# Substitutions in a minibinder against the Legionella 16 kD immunogenic protein

Target, the 16 kD immunogenic protein of Legionella: MFKRIVWLPILMMTASLAAPVYAASSTDSTDQPATTSSQTSSSTDNSTGNGQQCPPMKRWQEMVQTLQLTQDQQDKIKAIKDNAKSTMKDNWQQMKSIREEMKALVMSPTLDQAKLDSLIQQKTNLMASMMKTKITMKNQIYNLLNDQQKQQYQTLMSQWEAKRKQMWQNMGC

Starting binder: MEHISLNEILRELGRVMVYFEDRGSRLGMILASWKTMERVLEYNDDPKERDIMYDMFLDEFPE

This is the structural model for those sequences.
Amino acid sequence: MFKRIVWLPILMMTASLAAPVYAASSTDSTDQPATTSSQTSSSTDNSTGNGQQCPPMKRWQEMVQTLQLTQDQQDKIKAIKDNAKSTMKDNWQQMKSIREEMKALVMSPTLDQAKLDSLIQQKTNLMASMMKTKITMKNQIYNLLNDQQKQQYQTLMSQWEAKRKQMWQNMGC
Amino acid sequence: MEHISLNEILRELGRVMVYFEDRGSRLGMILASWKTMERVLEYNDDPKERDIMYDMFLDEFPE
Repeated sequence: MFKRIVWLPILMMTASLAAPVYAASSTDSTDQPATTSSQTSSSTDNSTGNGQQCPPMKRWQEMVQTLQLTQDQQDKIKAIKDNAKSTMKDNWQQMKSIREEMKALVMSPTLDQAKLDSLIQQKTNLMASMMKTKITMKNQIYNLLNDQQKQQYQTLMSQWEAKRKQMWQNMGC
Repeated sequence: MEHISLNEILRELGRVMVYFEDRGSRLGMILASWKTMERVLEYNDDPKERDIMYDMFLDEFPE
């Protein structure tokens, strides 16, 4: 029952106050609803993701197949995603650093107001950078698509929205 | 002993996300995704699993 228990996510502020039921060591482990479709077609390029098609990568594969992306489009999208991911990793590393500095301020004998204001500004800037990175990446990818692919992508996005709860239910292989 | 696998973290997140989805709480889902990234960085040191989480944050998690 350590700090790995789900208590932590539920105890976080707002979320924990209404749903302790799920954090109870209750039983449910709804388990992994492995909806593994057999079509994993080995197109897993190296990702050896052990289990079948663990959901986190499913949207990309679905986009490639549904829109029939050319290899050139796939290569360009990979470069866009790699760049966004590099920025995201750097941002999250800085967020971790800021979290540690804020913890130290909480325990300091006299709160350094200027340092606190600076850390708040840095955190706000990183959060904005992460949002901008996601939107910029999606826009850059969208603009690599031809008109027919754009229409198919809009339909695919609606389907993803309609199935979002099911996706949450199936997370974790 | 401190390591928590990605699958375990994602199962916990999925249950929380269903809870917030049923209540129409987009804010709850956004906060849960951010806290999950914090948990990954604190308790999962496998570079390949962390890499998957960055992809999920970019592709699947709400903004």

Every structure and binding outcome described here was computed, and none was measured.

## The binder's N-terminus and the face around target Lys85

In trial 1, p.Glu2Gly rendered the binder neither more nor less potent in predicted binding. Position 2, in the binder's N-terminal loop, made no stable target contact with either residue, which probably explains the tolerance. The starting sequence remained the working design.

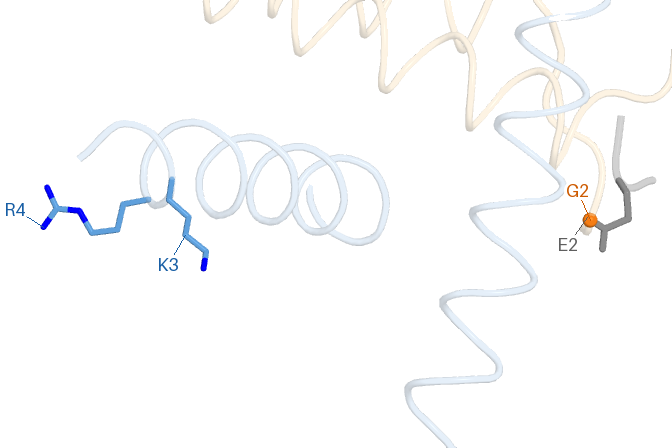
p.Glu2Gly with target Lys3 and Arg4; close-ups show the old side chain in gray, the new one in orange and target residues in blue. Dashes in these pictures mark polar contacts in a single prediction; a bond that most other predictions lack is treated as absent in the text.

For the p.Leu10Met + p.Asp55Ser + p.Leu58Glu variant of trial 2, predicted affinity declined sharply, and no reliable pose emerged. Binder Leu10, in helix 1, had touched target Met171. In helix 3, Asp55 had formed a salt bridge with target Lys85, and Leu58 had nestled among target Ala84, Lys85, Met88 and Met137. Placing a carboxylate in that largely nonpolar site was a plausible cause, though it was not tested alone.

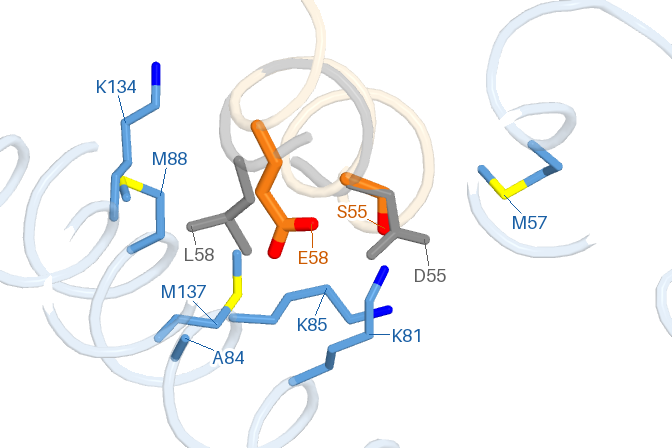
p.Leu58Glu and p.Asp55Ser, laid onto the earlier pose, with target Ala84, Lys85, Met88 and Met137.

Edited by p.His3Gly + p.Asn7Asp + p.Tyr54Phe in trial 3, the binder was expected to bind about as strongly as before. Its loop position 3 stayed clear of the target, while Asp7 in helix 1 added a hydrogen bond to the backbone of target Cys173. In helix 3, Phe54 preserved the tyrosine's packing against target Lys85, Lys89 and Trp92 and also reached Met88. The working design was retained.

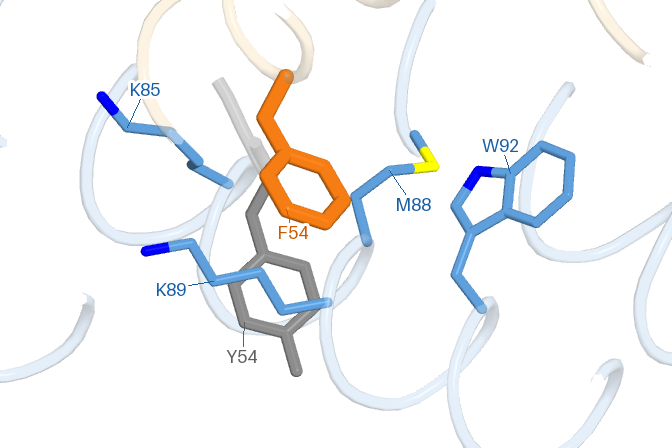
p.Tyr54Phe with target Lys85, Met88, Lys89 and Trp92.

The predicted verdict on p.Tyr19Trp + p.Lys35Glu + p.Leu58Val, in trial 4, was reduced binding. Binder position 19, in helix 1, had no lasting target contact before or after, and Glu35 in helix 2 only grazed target Trp7. Val58 still met target Ala84, Met88 and Met137 but lost Lys85. The shorter, β-branched valine may have filled the site poorly or weakened the helix, although its effect was not isolated.

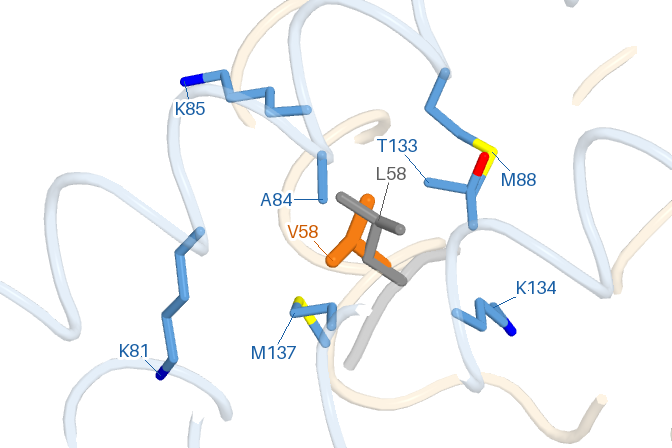
p.Leu58Val with target Ala84, Lys85, Met88 and Met137.

In trial 5, p.Phe20Pro rendered the binder far less potent in predicted binding. Binder Phe20 had made no stable target contact, whereas Pro20 lay against target Cys173 in a different pose. Proline lacks the backbone NH needed for helical hydrogen bonding, so distortion of helix 1 was the likely explanation.

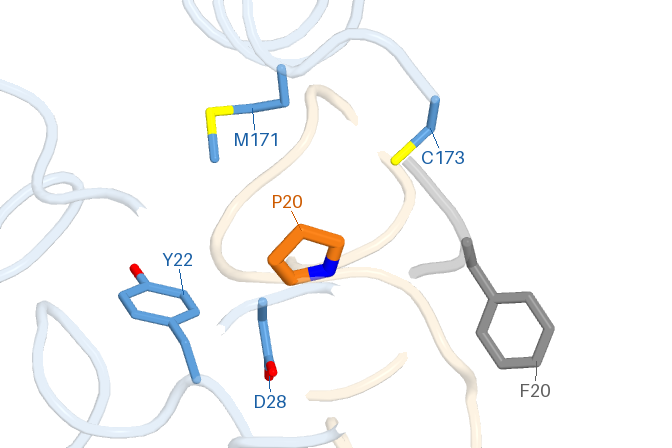
p.Phe20Pro, with the old binder laid onto the new pose, and target Tyr22, Asp28, Met171 and Cys173.

For the p.Leu58Phe variant of trial 6, predicted affinity held steady. The ring kept the leucine's partners and extended to target Thr133 and Lys134, while binder Glu21 lost its hold on target Trp168. The site apparently had room for a larger hydrophobe but offered no net reward, and leucine was kept.

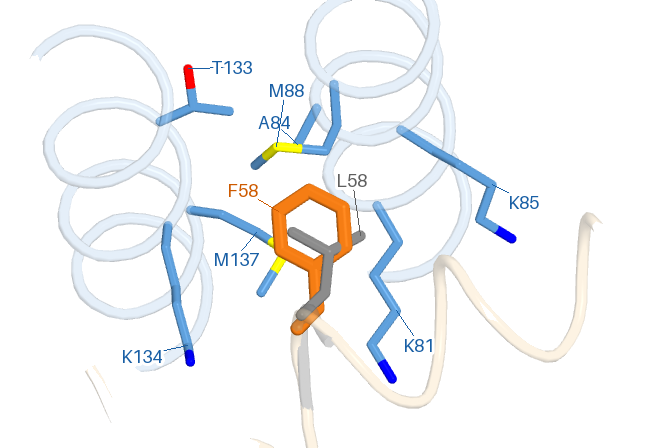
p.Leu58Phe with target Ala84, Lys85, Met88, Thr133, Lys134 and Met137.

With p.Glu12Asp + p.Ile52Ala + p.Asp55Ser, in trial 7, the binder was expected to bind about as strongly as the working design. Its position 12, in helix 1, stopped brushing target Arg4 and Val6, and position 52, in helix 3, lost target Met57. Ser55 replaced the salt bridge to target Lys85 with a hydrogen bond. That bridge thus seemed dispensable, making the serine a less likely cause of the decline in trial 2.

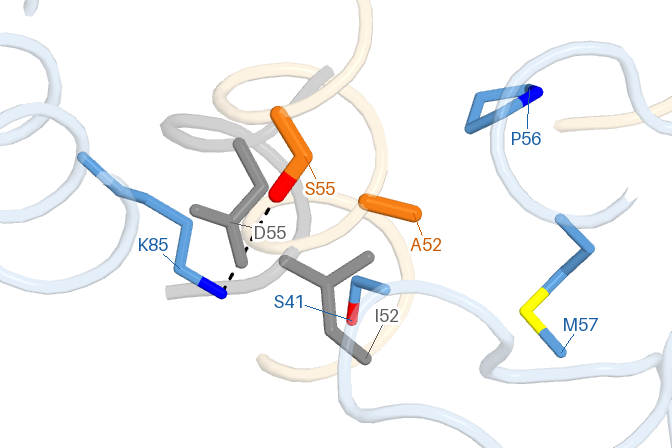
p.Asp55Ser and p.Ile52Ala with target Pro56, Met57 and Lys85.

## Helices 2 and 3 around target Trp92

The predicted verdict on p.Lys35Arg, in trial 8, was essentially unchanged binding. Binder Lys35 had no persistent target contact, and the arginine came close to target Arg99. Any repulsion between these like charges appeared inconsequential, and the substitution was not kept.

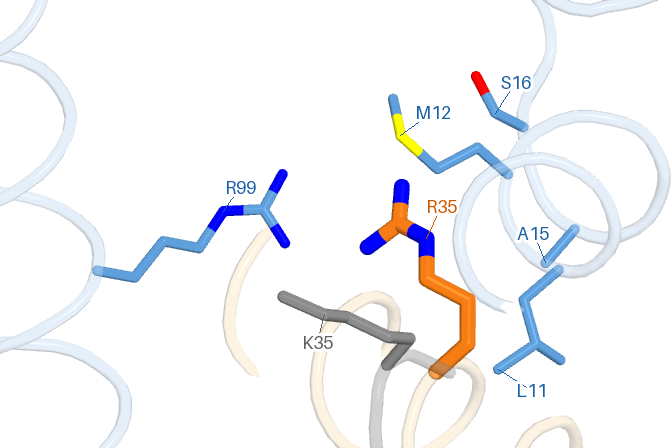
p.Lys35Arg with target Leu11, Met12, Ala15 and Arg99.

In trial 9, p.Tyr19Met + p.Phe57Glu + p.Phe61Glu rendered the binder far less potent in predicted binding, leaving no dependable pose. Binder Tyr19 had been free of stable target contacts, but Phe57 in helix 3 had rested on target Met88 and Trp92. Both Phe57 and Phe61, in the C-terminal loop, had made backbone hydrogen bonds with target Lys134. Exchanging aromatic rings for charges probably removed important nonpolar packing, though the substitutions could not be separated.

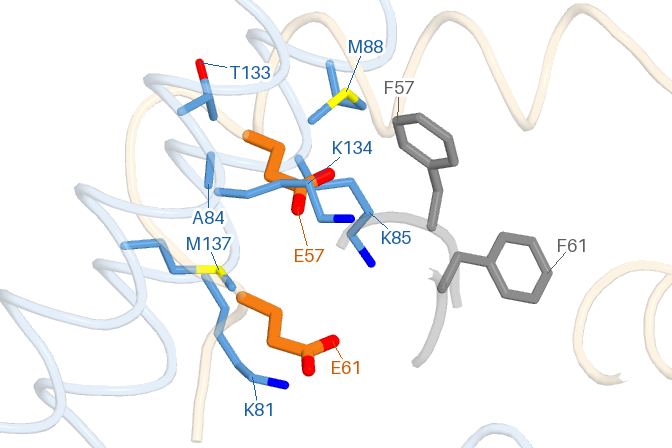
p.Phe57Glu and p.Phe61Glu, laid onto the earlier pose, with target Met88, Lys134 and Met137.

For the p.Tyr43Phe variant of trial 10, predicted affinity stayed level. Neither ring at this helix 2 position engaged the target consistently, so the hydroxyl presumably had little to contribute. The working design stood.

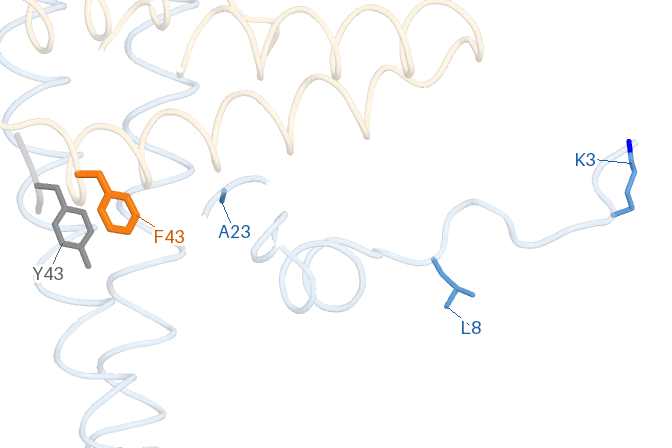
p.Tyr43Phe with target Lys3, Leu8 and Ala23.

Carrying p.Tyr54Phe alone, in trial 11, the binder was expected to bind about as strongly as before. As in trial 3, the ring lay against target Lys85, Lys89 and Trp92 and added Met88. Aromatic packing on the tryptophan and the aliphatic stems of the lysines apparently needed no hydroxyl. Tyrosine was retained.

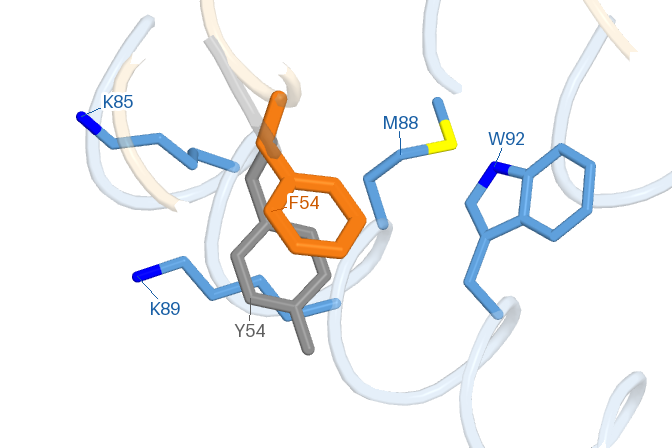
p.Tyr54Phe with target Lys85, Met88, Lys89 and Trp92.

The predicted verdict on p.Met37Trp, in trial 12, was reduced binding. Both residues at this helix 2 position touched target Trp92, but in the variant binder Phe57 lost that partner and binder Trp34 lost target Met95. The rigid indole may have crowded a cluster that the flexible methionine could fit.

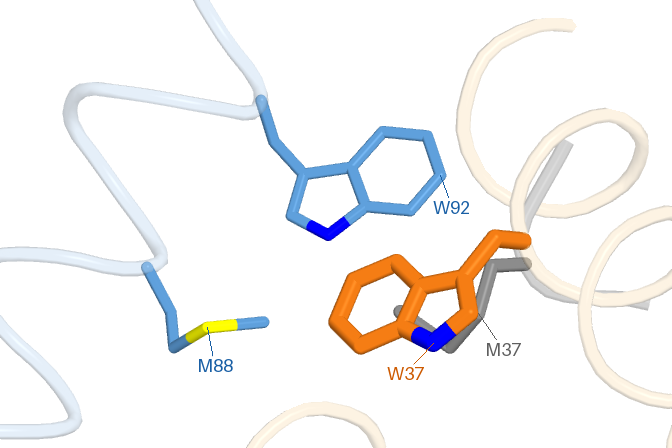
p.Met37Trp with target Met88 and Trp92.

In trial 13, p.Tyr19His + p.Leu41Arg + p.Phe57Val rendered the binder much less potent in predicted binding. Binder His19 only skimmed target Leu11. In helix 2, Leu41 had lain on target Trp92, whereas Arg41 met Gln93 and approached the like-charged Lys96. Binder Val57 kept the backbone hydrogen bond to target Lys134 but reached neither Met88 nor Trp92. Together with trial 9, this suggested a need for the large ring at position 57, although repulsion at position 41 could also have contributed.

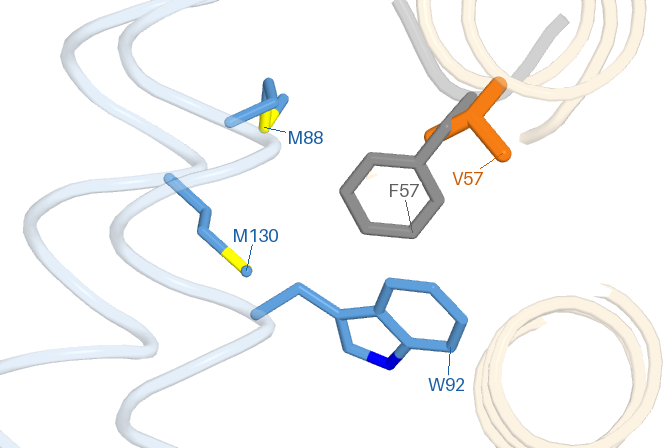
p.Phe57Val with target Met88, Trp92 and Met130.

## Helix 1 and the target's C-terminal region

For the p.Leu10Ile variant of trial 14, predicted affinity was about the same. Binder Ile10 packed against target Met171 as leucine had, suggesting that either isomer satisfied this nonpolar contact. The starting sequence was still the working design.

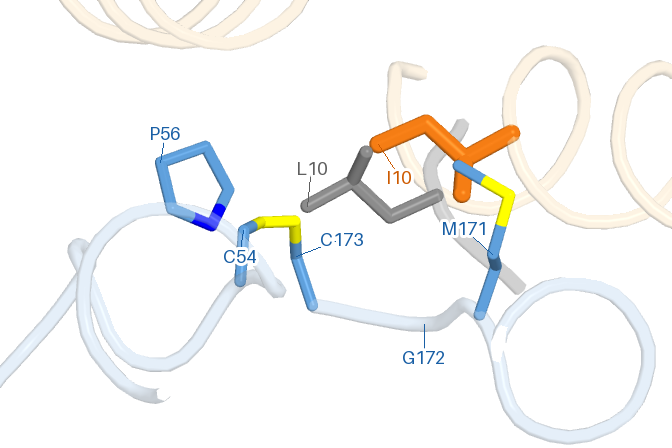
p.Leu10Ile with target Met171, Gly172 and Cys173.

Edited by p.Val18Glu + p.Lys35Tyr + p.Asp59Glu in trial 15, the binder was expected to bind more strongly. In helix 1, Val18 had touched target Trp168 and Gln169, while Glu18 lay along target Lys165 and hydrogen-bonded to Gln169. Binder Tyr35 found target Pro9, where the lysine had lacked a partner. In helix 3, the longer Glu59 preserved the salt bridge to target Lys81 and added packing against that lysine and Pro56. Any of these could have helped, and all were carried into the new working design.

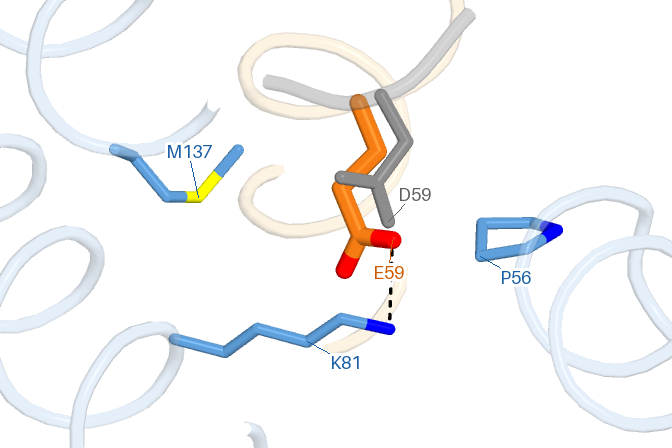
p.Asp59Glu with target Pro56, Lys81 and Met137.

The predicted verdict on p.Leu10Ile + p.Gly14Asn + p.Leu41Glu, in trial 16, was no real change from this new working design. Binder Ile10 kept target Met171 and traded Gly172 for Trp168. In helix 1, Gly14 had only brushed the target, whereas Asn14 met target Trp168 and hydrogen-bonded to the Lys165 backbone. Binder Glu41 retained target Trp92 and added packing and a backbone hydrogen bond with Lys96. Binder Asn7 and Glu18 lost hydrogen bonds, perhaps offsetting these gains, and the variant was set aside.

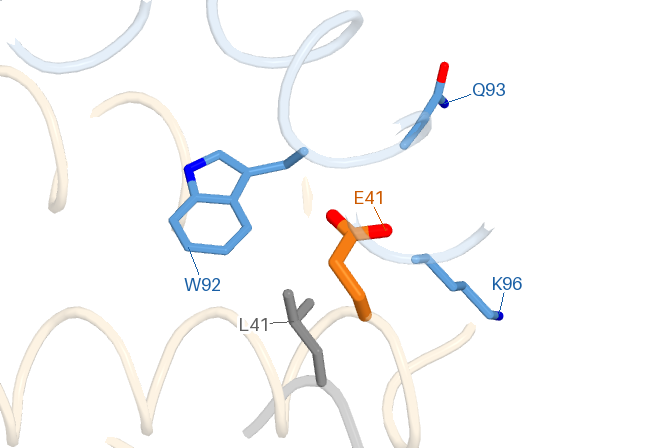
p.Leu41Glu with target Trp92, Gln93 and Lys96.

## The nonpolar patch and its flanking contacts

In trial 17, p.Trp34Tyr rendered the binder more potent in predicted binding, and the variant became the working design. Binder Trp34, in helix 2, had contacted target Trp92, Met95, Met127 and Met130, and tyrosine kept all but Met95. Binder Glu63 also gained target Ile135. The smaller ring may have seated more comfortably, but the contacts alone did not explain the gain.

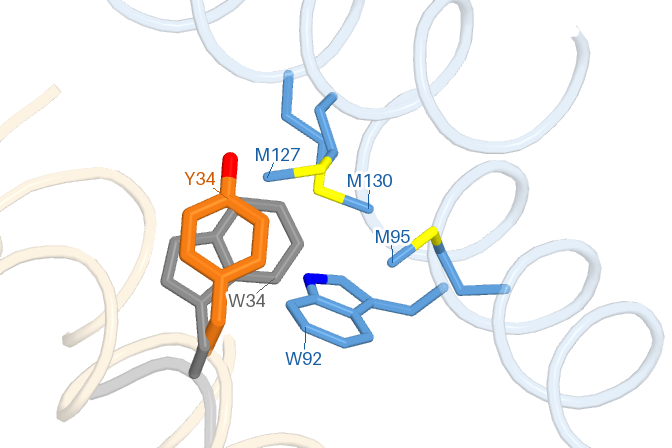
p.Trp34Tyr with target Trp92, Met95, Met127 and Met130.

For the p.Tyr19Gln + p.Glu21Arg + p.Tyr35Phe variant of trial 18, predicted affinity declined. Binder Glu21, in helix 1, had formed a salt bridge with target Arg164 and a hydrogen bond with Trp168. Arg21 lost both, pairing with target Glu161 but placing its positive charge beside Arg164. Binder position 19 lost faint contacts with target Thr14 and Ala15, while position 35 kept target Ile10 and exchanged Met13 for Leu11. The charge reversal was a plausible cause, but it was not isolated.

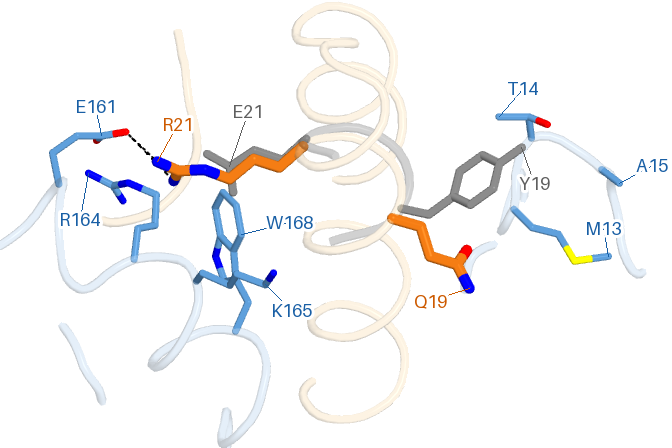
p.Glu21Arg and p.Tyr19Gln with target Thr14, Ala15, Glu161, Arg164 and Trp168.

With p.Ile52Leu, in trial 19, the binder was expected to bind about as strongly as the working design. Both isomers touched target Cys54, so this helix 3 position seemed indifferent to where the side chain branched. Isoleucine was kept.

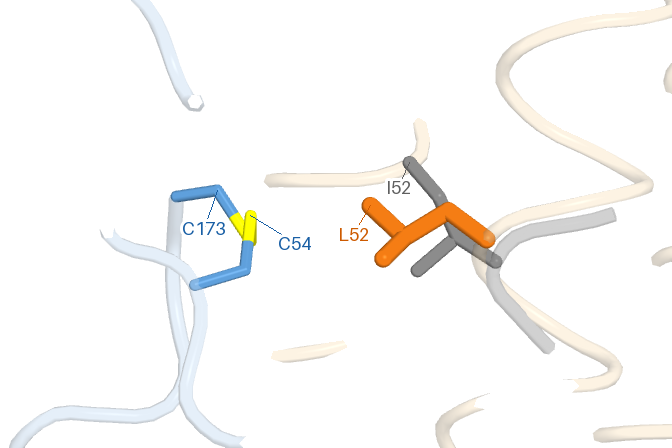
p.Ile52Leu with target Cys54 and Cys173.

## The interface as a whole

The best design was that of trial 17, carrying p.Val18Glu + p.Trp34Tyr + p.Lys35Tyr + p.Asp59Glu. It was predicted to bind more strongly than the starting binder, with a confidently modelled interface.

Final binder: MEHISLNEILRELGRVMEYFEDRGSRLGMILASYYTMERVLEYNDDPKERDIMYDMFLEEFPE

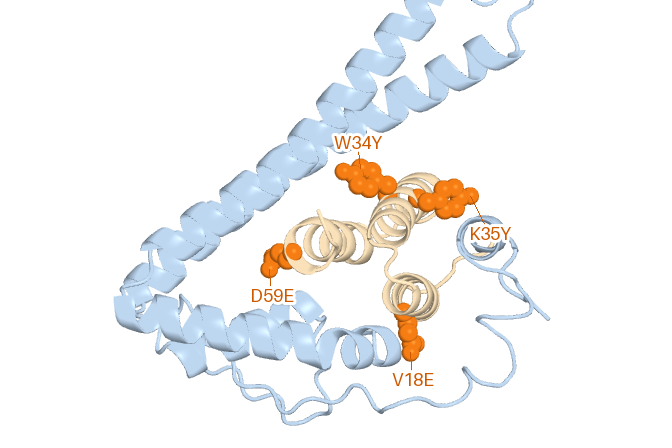
The final complex, with the target in pale blue, the binder in pale orange and side chains that differ from the start as orange spheres.

The predictions favored a well-fitted nonpolar cluster around target Met88, Trp92 and Met130. On the binder, this meant tyrosine over tryptophan at 34, methionine over tryptophan at 37, either tyrosine or phenylalanine at 54 and, by inference from combined substitutions, phenylalanine at 57. Leucine and phenylalanine both suited binder position 58, near target Met137. Variants with glutamate or valine at 57 or 58 fared worse, always alongside other changes.

Around this cluster, the favored design faced basic target residues with acids: binder Glu21 met Arg164, Asp22 met Lys165, Asp51 met Lys85 and Lys89, Glu59 met Lys81, Glu60 met Arg59 and Glu63 met Lys138. Not every salt bridge seemed necessary, since binder position 55 tolerated serine. Leucine or isoleucine at binder position 10 covered target Met171, and Glu18, Tyr35 and Glu59 were supported only as a group.

The predictions argued most clearly against proline at binder position 20 and tryptophan at 37, and more tentatively against arginine at 21 or 41, beside target cations. They also gave reason to leave binder Tyr19 alone: it made little target contact, yet every variant that replaced it fared worse, though each had another plausible cause.